Mutating a nanobody against a MarR family regulator

The target is a MarR family DNA-binding transcriptional regulator from Actinomycetes.

Target sequence: MSSRRLGYLLKHANLRLAGLTGPALEPYGIDGREFAVLTVLGGPGPLSQLAVAQRLGIDRTTMVALLDALEGKRLVARRPHPDDRRKNVVELTERGRDTLEGATRVVDEAERAFLSSLPEGDARRLRELLERVV

Starting nanobody (VHH), numbered sequentially along the chain: QVQLVESGGGVVQPGRSLRLSCAASGFTISPQWMGWYRQAPGKQRELVARIYTGDGYTNYADSVKGRFTISRDNSKNTMYLQMNSLKPEDTAVYYCAAPVIPDSRSSAIHWGQGTQVTVSS

Folding the sequences together gives this model.
């Protein structure tokens, strides 16, 4: 139980975090990957489908499936690029923005619960250190 | 304080209908995600339906599609569940649910106290 490989620790930390965020997102009808897409789209835009996939580090096929699911829920829409009508961008709908806002609050709560076994200073430091390595 | 109060449960025969109400106080239900859940004896609580009260978008569990309709009246701060063609397997305590504002002591969905629905011959 002593030292474990970093990959093992990161994998299991992520599994435990997902165990908290997944249930937290259920009332919004989205999963963690869909939430990640909404989060990217809530930032500066407009973003192409390719740009969203690049930000999230996921392949094109997976990105298409996620956008199809989110568009089917009317949380996102694909629209012509304002500067080049031959390109499409992905934007949040009004429902999508409200969903992102509410989901962000409950995910923030789940993250606090995930870190609650650590002293507050250590929890803050952990986040800082992870930012430096990603 | 946030409060959700369910009403409209009862005992009915198979094939009949009931309408459940969820009166909310302490927050405005629109625009919010809200939902109905149910728990049968010996089973885990399960989602029945959810609604985005801003535009009325709805989503249903497969077991109730076509029979149940979730709706809301934003002016009355109330959510509804119309339950048609009731079956014995719909017997459960029904809860309305809303996201709660997160704080350091809570990570749970805010639940009402529940209303019993019993479908039996």
């Amino acid at each position: 139980m002593s030292s474990r490989r970093l990959g093992y620790l990161l994998k299991h930390a992520n599994l435990r975090l997902a165990g908290l965020t997944g249930p937290a997102l259920e009332p919004y009808g989205i999963d963690g990957r869909e939430f990640a897409v909404l989060t990217v789209l809530g930032g500066p835009g407009p973003l192409s489908q390719l740009a969203v996939a690049q930000r999230l580090g996921i392949d094109r096929t997976t990105m298409v499936a996620l956008l199809d699911a989110l568009e089917g829920k009317r949380l996102v829409a694909r629209r012509p690029h304002p500067d080049d009508r031959r390109k499409n961008v992905v934007e949040l709908t009004e429902r999508g923005r409200d969903t992102l806002e509410g989901a962000t609050r409950v995910v923030d709560e789940a993250e606090r619960a995930f870190l609650s076994s650590l002293p507050e200073g250590d929890a803050r430091r952990l986040r800082e250190l992870l930012e430096r390595v990603v | 304080q946030v409060q959700l109060v369910e009403s409209g449960g009862g005992v009915v025969q198979p094939g009949r209908s009931l309408r459940l109400s969820c009166a909310a106080s302490g927050f405005t239900i629109s625009p919010q995600w809200m939902g109905w859940y149910r728990q049968a004896p010996g089973k885990q609580r399960e989602l029945v339906a959810r609604i985005y009260t801003g535009d009325g978008y709805t989503n249903y569990a497969d077991s109730v599609k076509g029979r149940f309709t979730i709706s809301r009246d934003n002016s009355k701060n109330t959510m509804y569940l119309q339950m048609n063609s009731l079956k014995p397997e719909d017997t459960a305590v029904y809860y309305c649910a809303a996201p709660v504002i997160p704080d350091s002591r809570s990570s749970a969905i805010h639940w009402g106290q529940g209303t019993q629905v019993t479908v039996s011959s």

Every structure and every change in binding described here is predicted, and none is measured.

1. The first candidate has serine in place of Asp55 and lysine in place of Tyr57, both in the binder's CDR2. It is a poorer predicted binder than the starting nanobody, which remains the working design. The loop loses an acid and an aromatic ring and gains a positive charge, but neither molecule can be placed reliably on the target, so contacts cannot explain the result.

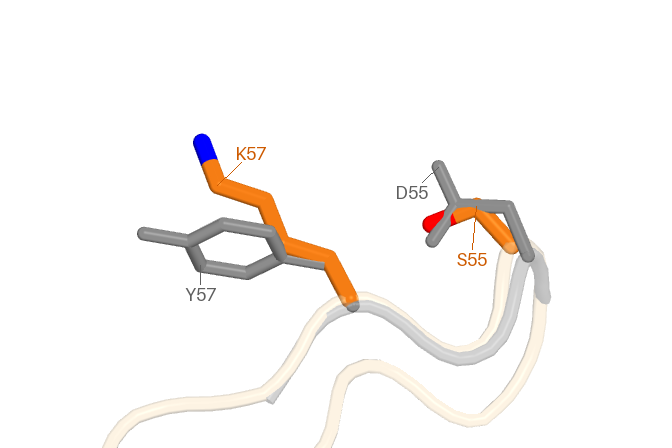
Serine in place of Asp55 and lysine in place of Tyr57, with the old binder overlaid on the new pose, old side chains gray, new ones orange, and no target residue (otherwise blue) near enough to draw. Here and below, any dashes link polar atoms that lie close in one sampled model; the text goes by what most predictions agree on, which may be fewer bonds.

2. Histidine in place of Tyr57 comes with two CDR3 mutations, aspartate in place of Ser104 and valine in place of Ile109. The candidate scores below the working design. Two side chains shrink and CDR3 gains an acid, with no dependable model of the complex to show which change matters.

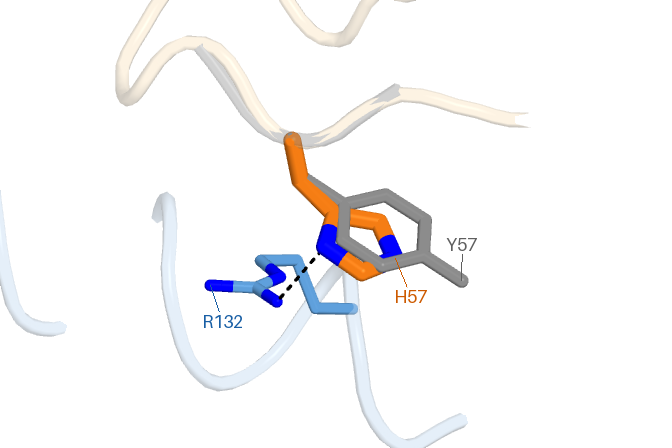
Histidine in place of Tyr57 near target Arg132, with the old binder overlaid on the new pose.

3. Aspartate in place of Tyr57, paired with arginine in place of Ser106, is disfavored by the calculation. CDR2 becomes more negative and CDR3 more positive, but the binding mode stays uncertain and neither charge can be assigned a partner.

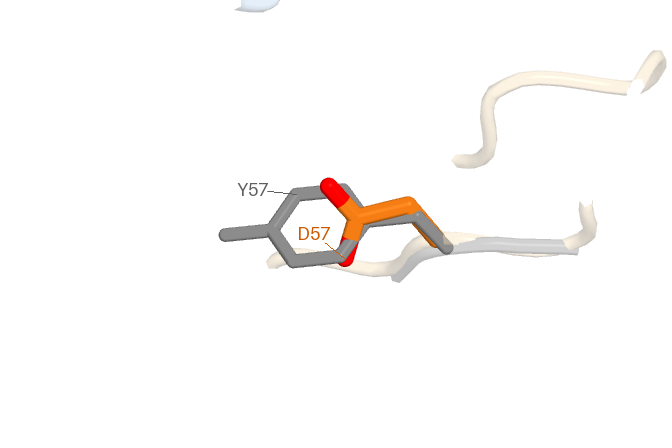
Aspartate in place of Tyr57, with the old binder overlaid on the new pose and no target residue within drawing range.

4. Phenylalanine in place of Asp55 and tyrosine in place of Pro99 are together predicted to be damaging. Both add aromatic surface, and removing proline may loosen the CDR3 backbone. Where the rings would lie on the target is unresolved.

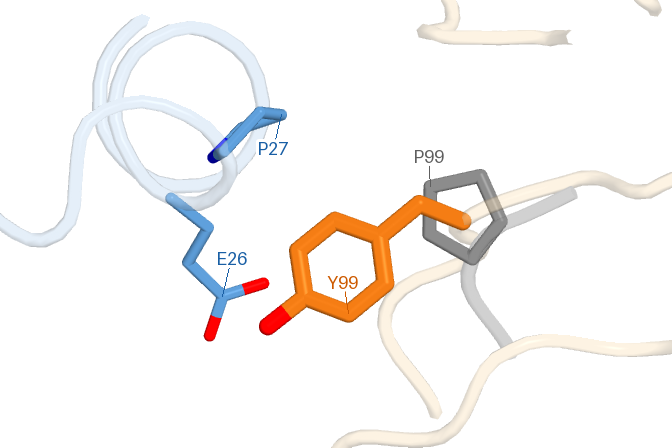
Tyrosine in place of Pro99 near target Glu26 and Pro27, with the old binder overlaid on the new pose.

5. With arginine in place of Tyr57 as its only mutation, this candidate scores below the working design. The loss therefore belongs to position 57. Tyrosine's ring may suit it better than a flexible, charged chain, though there are no trustworthy contacts to confirm this.

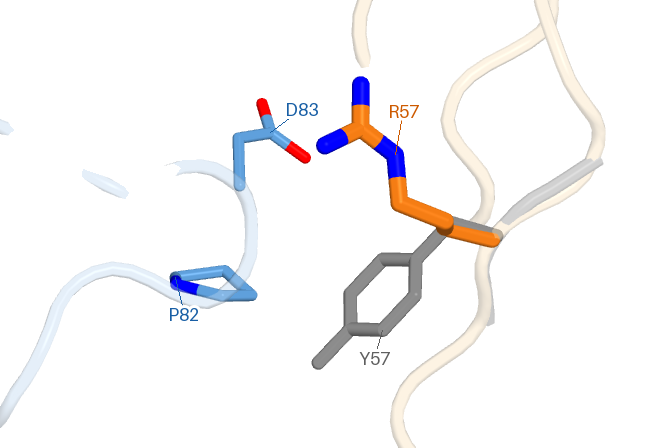
Arginine in place of Tyr57 near target Pro82 and Asp83, with the old binder overlaid on the new pose.

6. Tryptophan in place of Asp55, glutamate in place of Pro102 and arginine in place of Ser106 give a poorer predicted binder. CDR2 trades a small acid for a bulky ring, while CDR3 gains opposite charges. The model again settles on no clear binding mode, leaving the cause open.

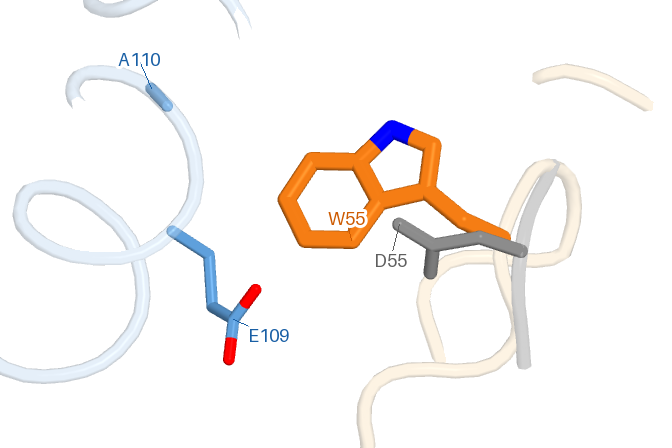
Tryptophan in place of Asp55 near target Glu109 and Ala110, with the old binder overlaid on the new pose.

7. This candidate carries glutamate in place of Asp55 and threonine in place of both Tyr57 and Ser106. The calculation disfavors it. The mutations at 55 and 106 are conservative, whereas the one at 57 removes a ring, but their effects cannot be separated and the placement remains doubtful.

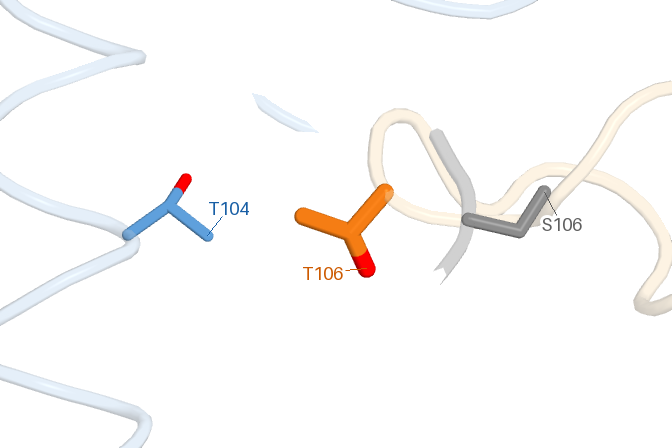
Threonine in place of Ser106 near target Thr104, with the old binder overlaid on the new pose.

8. Tyrosine in place of Pro31, in CDR1, together with isoleucine in place of Tyr57, scores below the working design. One loop gains an aromatic ring and the other exchanges a ring for a branched aliphatic chain. No credible interface emerges to account for the drop.

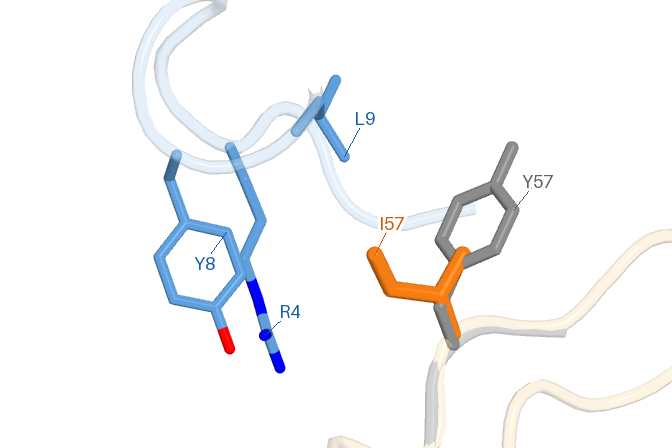
Isoleucine in place of Tyr57 near target Arg4, Tyr8 and Leu9, with the old binder overlaid on the new pose.

9. Tyrosine in place of Arg50, aspartate in place of Tyr57 and lysine in place of Ser106 are predicted to be damaging as a set. Charge shifts toward negative in CDR2 and positive in CDR3, with contacts too uncertain to interpret. The starting nanobody is still the working design.

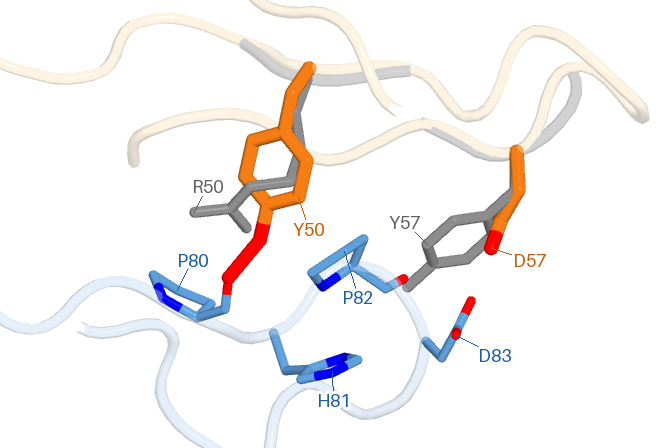
Tyrosine in place of Arg50 and aspartate in place of Tyr57 near target Pro80, His81, Pro82 and Asp83, with the old binder overlaid on the new pose.

10. Arginine in place of Pro31, on its own, makes a far better predicted binder and gives the new working design. The nanobody now takes a well-defined position, in which its Arg31 forms salt bridges with Glu94 and Asp98 on a target helix. These acids lie about a helical turn apart, so a long, positive side chain can reach both. Proline cannot pair with them, and the new bridges plausibly anchor the complex.

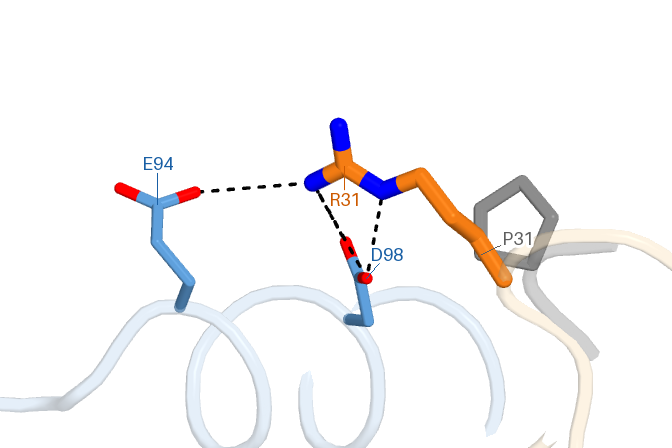
Arginine in place of Pro31, with target Glu94 and Asp98.

11. Glutamine in place of Arg50 and glutamate in place of Tyr52 score far below the working design and are dropped. Before the change, binder Arg50 forms a salt bridge with target Glu26, hydrogen-bonds to its backbone and rests against Gly29. Binder Tyr52 lies against target Arg95 and Asp98 and hydrogen-bonds to the latter. Afterward, the binder has no reliable placement. Removing a positive charge and adding a negative one near target acids is a likely cause, though either mutation could dominate.

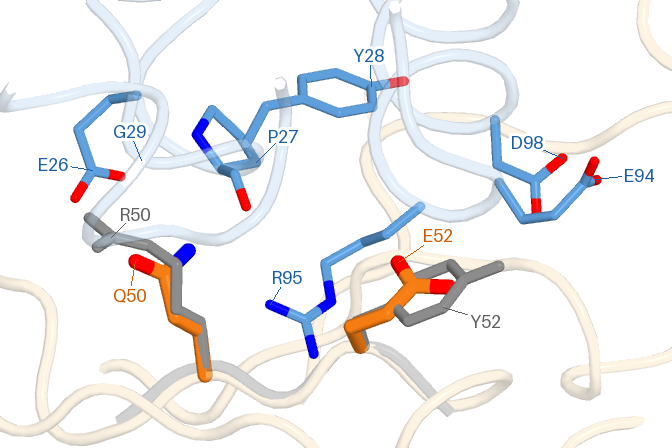
Glutamine in place of Arg50 and glutamate in place of Tyr52, overlaid on the earlier pose near target Glu26, Gly29, Arg95 and Asp98.

12. Tyrosine in place of Arg50, combined with glycine in place of Val100, is favored by the calculation, and both are carried forward. Tyr50 stays against target Gly29 but gives up arginine's bonds to Glu26. Binder Tyr37 also loses its hydrogen bond to Glu26, and binder Ile109 its contact with target Pro27. Where Val100 had no consistent partner, however, the Gly100 backbone hydrogen-bonds to target Arg105. Binder Pro102 now packs against that arginine, and Arg31 against target Asp98. Glycine may let CDR3 approach closely enough to outweigh the losses, but neither mutation is tested alone.

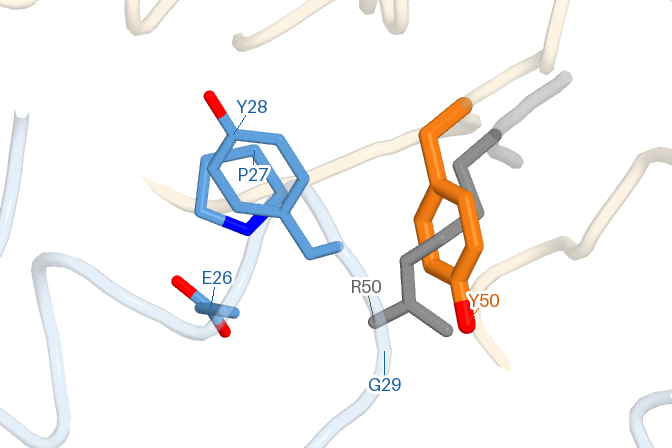
Tyrosine in place of Arg50, with target Glu26, Pro27, Tyr28 and Gly29.

13. Aspartate in place of Arg31 is predicted to be severely damaging, so arginine stays. Arg31 lies against target Glu94 and Asp98 and pairs with their charges, whereas the Asp31 candidate has no well-defined binding mode. A short acid cannot make those salt bridges and is probably repelled, which supports the view of Arg31 as an anchor.

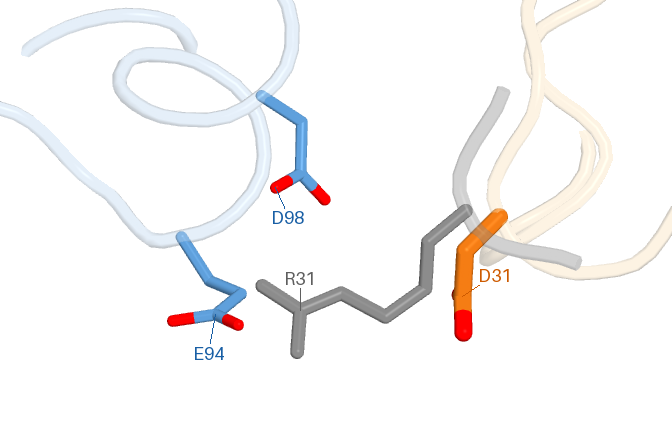
Aspartate in place of Arg31, with target Glu94 and Asp98.

14. This candidate has arginine in place of Tyr50, tyrosine in place of Ser107 and glycine in place of Ala108. It scores above the working design and replaces it. Arg50 regains its salt bridge and backbone hydrogen bond with target Glu26, and the contacts of binder Tyr37 with Glu26 and binder Ile109 with Pro27 return. Ser107 only grazed target Glu109, while Tyr107 packs against target Arg105. Gly108 gives up alanine's packing on Glu109 and merely brushes it and target Val106. The gain may come from recovering the Glu26 contacts while keeping Gly100, from the new ring, or from both.

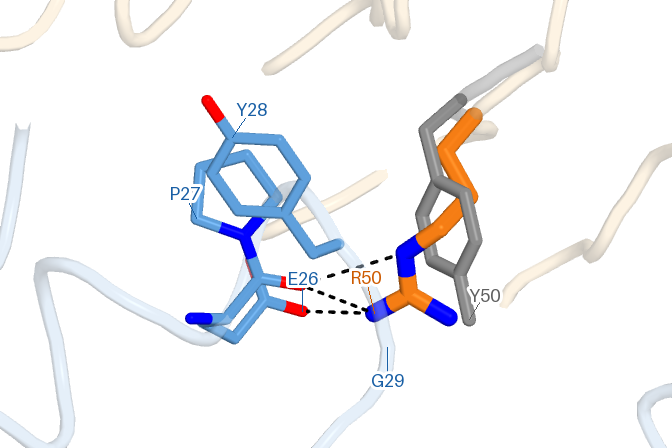
Arginine in place of Tyr50, with target Glu26, Pro27, Tyr28 and Gly29.

15. Glycine in place of Ser106, arginine in place of Tyr107 and alanine in place of Gly108 are predicted to be tolerated, scoring about level with the working design, which is retained. Position 106 stays at the fringe of the interface, and Arg107 loses tyrosine's contact with target Arg105 while scarcely reaching Glu109. In exchange, Ala108 nestles against target Arg105, Val106 and Glu109, with a backbone hydrogen bond to the last. The Gly100 backbone gains a bond to target Tyr28, and binder Ile109 shifts from target Pro27 to Val106. Gains and losses appear to cancel.

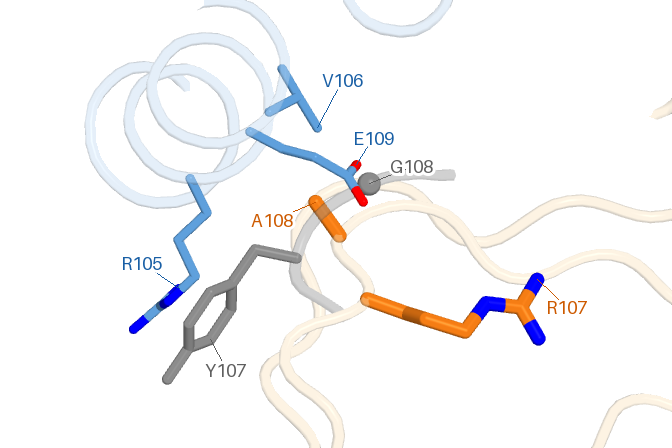
Arginine in place of Tyr107 and alanine in place of Gly108, with target Arg105, Val106 and Glu109.

16. Leucine in place of Pro99, arginine in place of Gly100 and histidine in place of Gly108 yield a far poorer predicted binder. In the working design, Pro99 sits against target Pro27 and Tyr28, with a backbone hydrogen bond to Tyr28. Gly100 bonds to target Arg105, and Gly108 skims the same helix. The candidate can no longer be placed with confidence. Larger side chains may crowd CDR3, and Arg100 may be repelled by target Arg105, but no single mutation can be blamed.

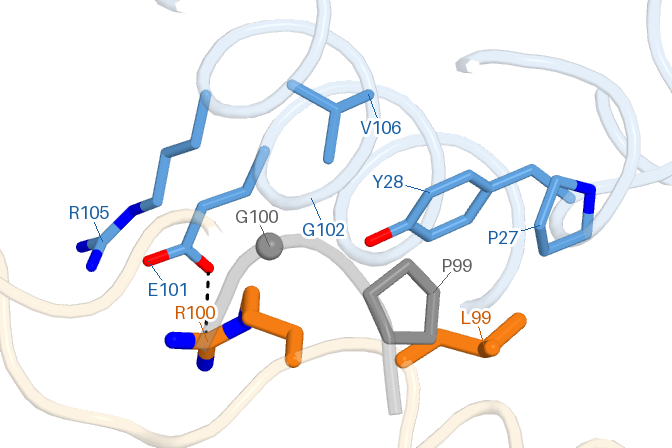
Leucine in place of Pro99 and arginine in place of Gly100, overlaid on the earlier pose near target Pro27, Tyr28, Gly102 and Arg105.

17. With tyrosine in place of Arg50 and phenylalanine in place of Tyr57, the candidate scores below the working design and is set aside. Tyr50 keeps the contact with target Gly29 but forfeits the salt bridge and backbone hydrogen bond to Glu26. Phe57 lies against target Arg95 as tyrosine does. The lost Glu26 bonds, this time with no gain in CDR3, are the likelier cause, although the missing hydroxyl at 57 may contribute.

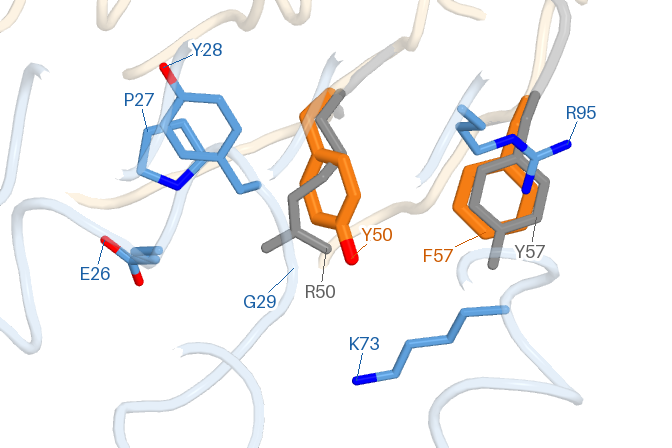
Tyrosine in place of Arg50 and phenylalanine in place of Tyr57, with target Glu26, Gly29, Lys73 and Arg95.

The best design overall is candidate 14, a far better predicted binder than the start. It carries arginine in place of Pro31, glycine in place of Val100, tyrosine in place of Ser107 and glycine in place of Ala108.

Final sequence: QVQLVESGGGVVQPGRSLRLSCAASGFTISRQWMGWYRQAPGKQRELVARIYTGDGYTNYADSVKGRFTISRDNSKNTMYLQMNSLKPEDTAVYYCAAPGIPDSRSYGIHWGQGTQVTVSS

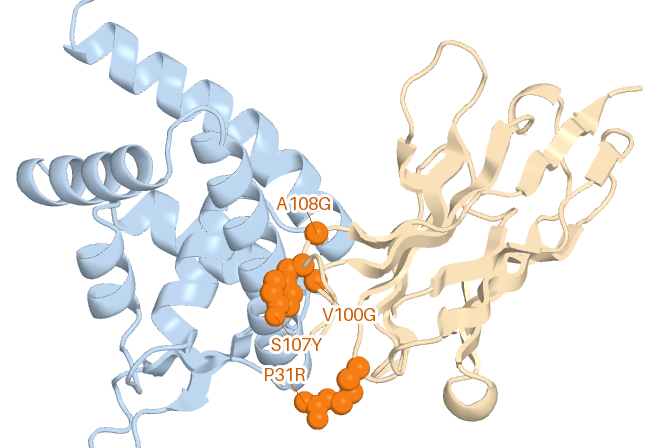
The whole final complex, with the target pale blue, the binder pale orange and the side chains that differ from the start as orange spheres.

Against this target, the predictions favor a binder that meets two acidic patches with arginine. The clearest case is Arg31, which bridges target Glu94 and Asp98. Arg50 engages target Glu26 alongside framework residues Tyr37 and Leu47, and appears preferable to tyrosine, though that comparison always involves other mutations.

Aromatic side chains supply much of the modelled packing. Binder Trp33, Tyr52 and Tyr57 gather around target Arg95, which also forms a salt bridge with binder Asp55. Trp33 additionally contacts target Tyr28 and hydrogen-bonds to Thr99. In CDR3, the favored arrangement has Pro99 against target Pro27 and Tyr28, Ile109 against Pro27, and the Gly100 backbone, Pro102 and Tyr107 around target Arg105. Positions 106 to 108 allow some latitude, with glycine or alanine at 108 in the best-scoring combinations.

The predictions argue against an acid at 31, against making positions 50 and 52 jointly more negative, and against enlarging 99, 100 and 108 together. They also favor keeping Tyr57, since every candidate that replaces it scores lower, although only arginine is tested there alone.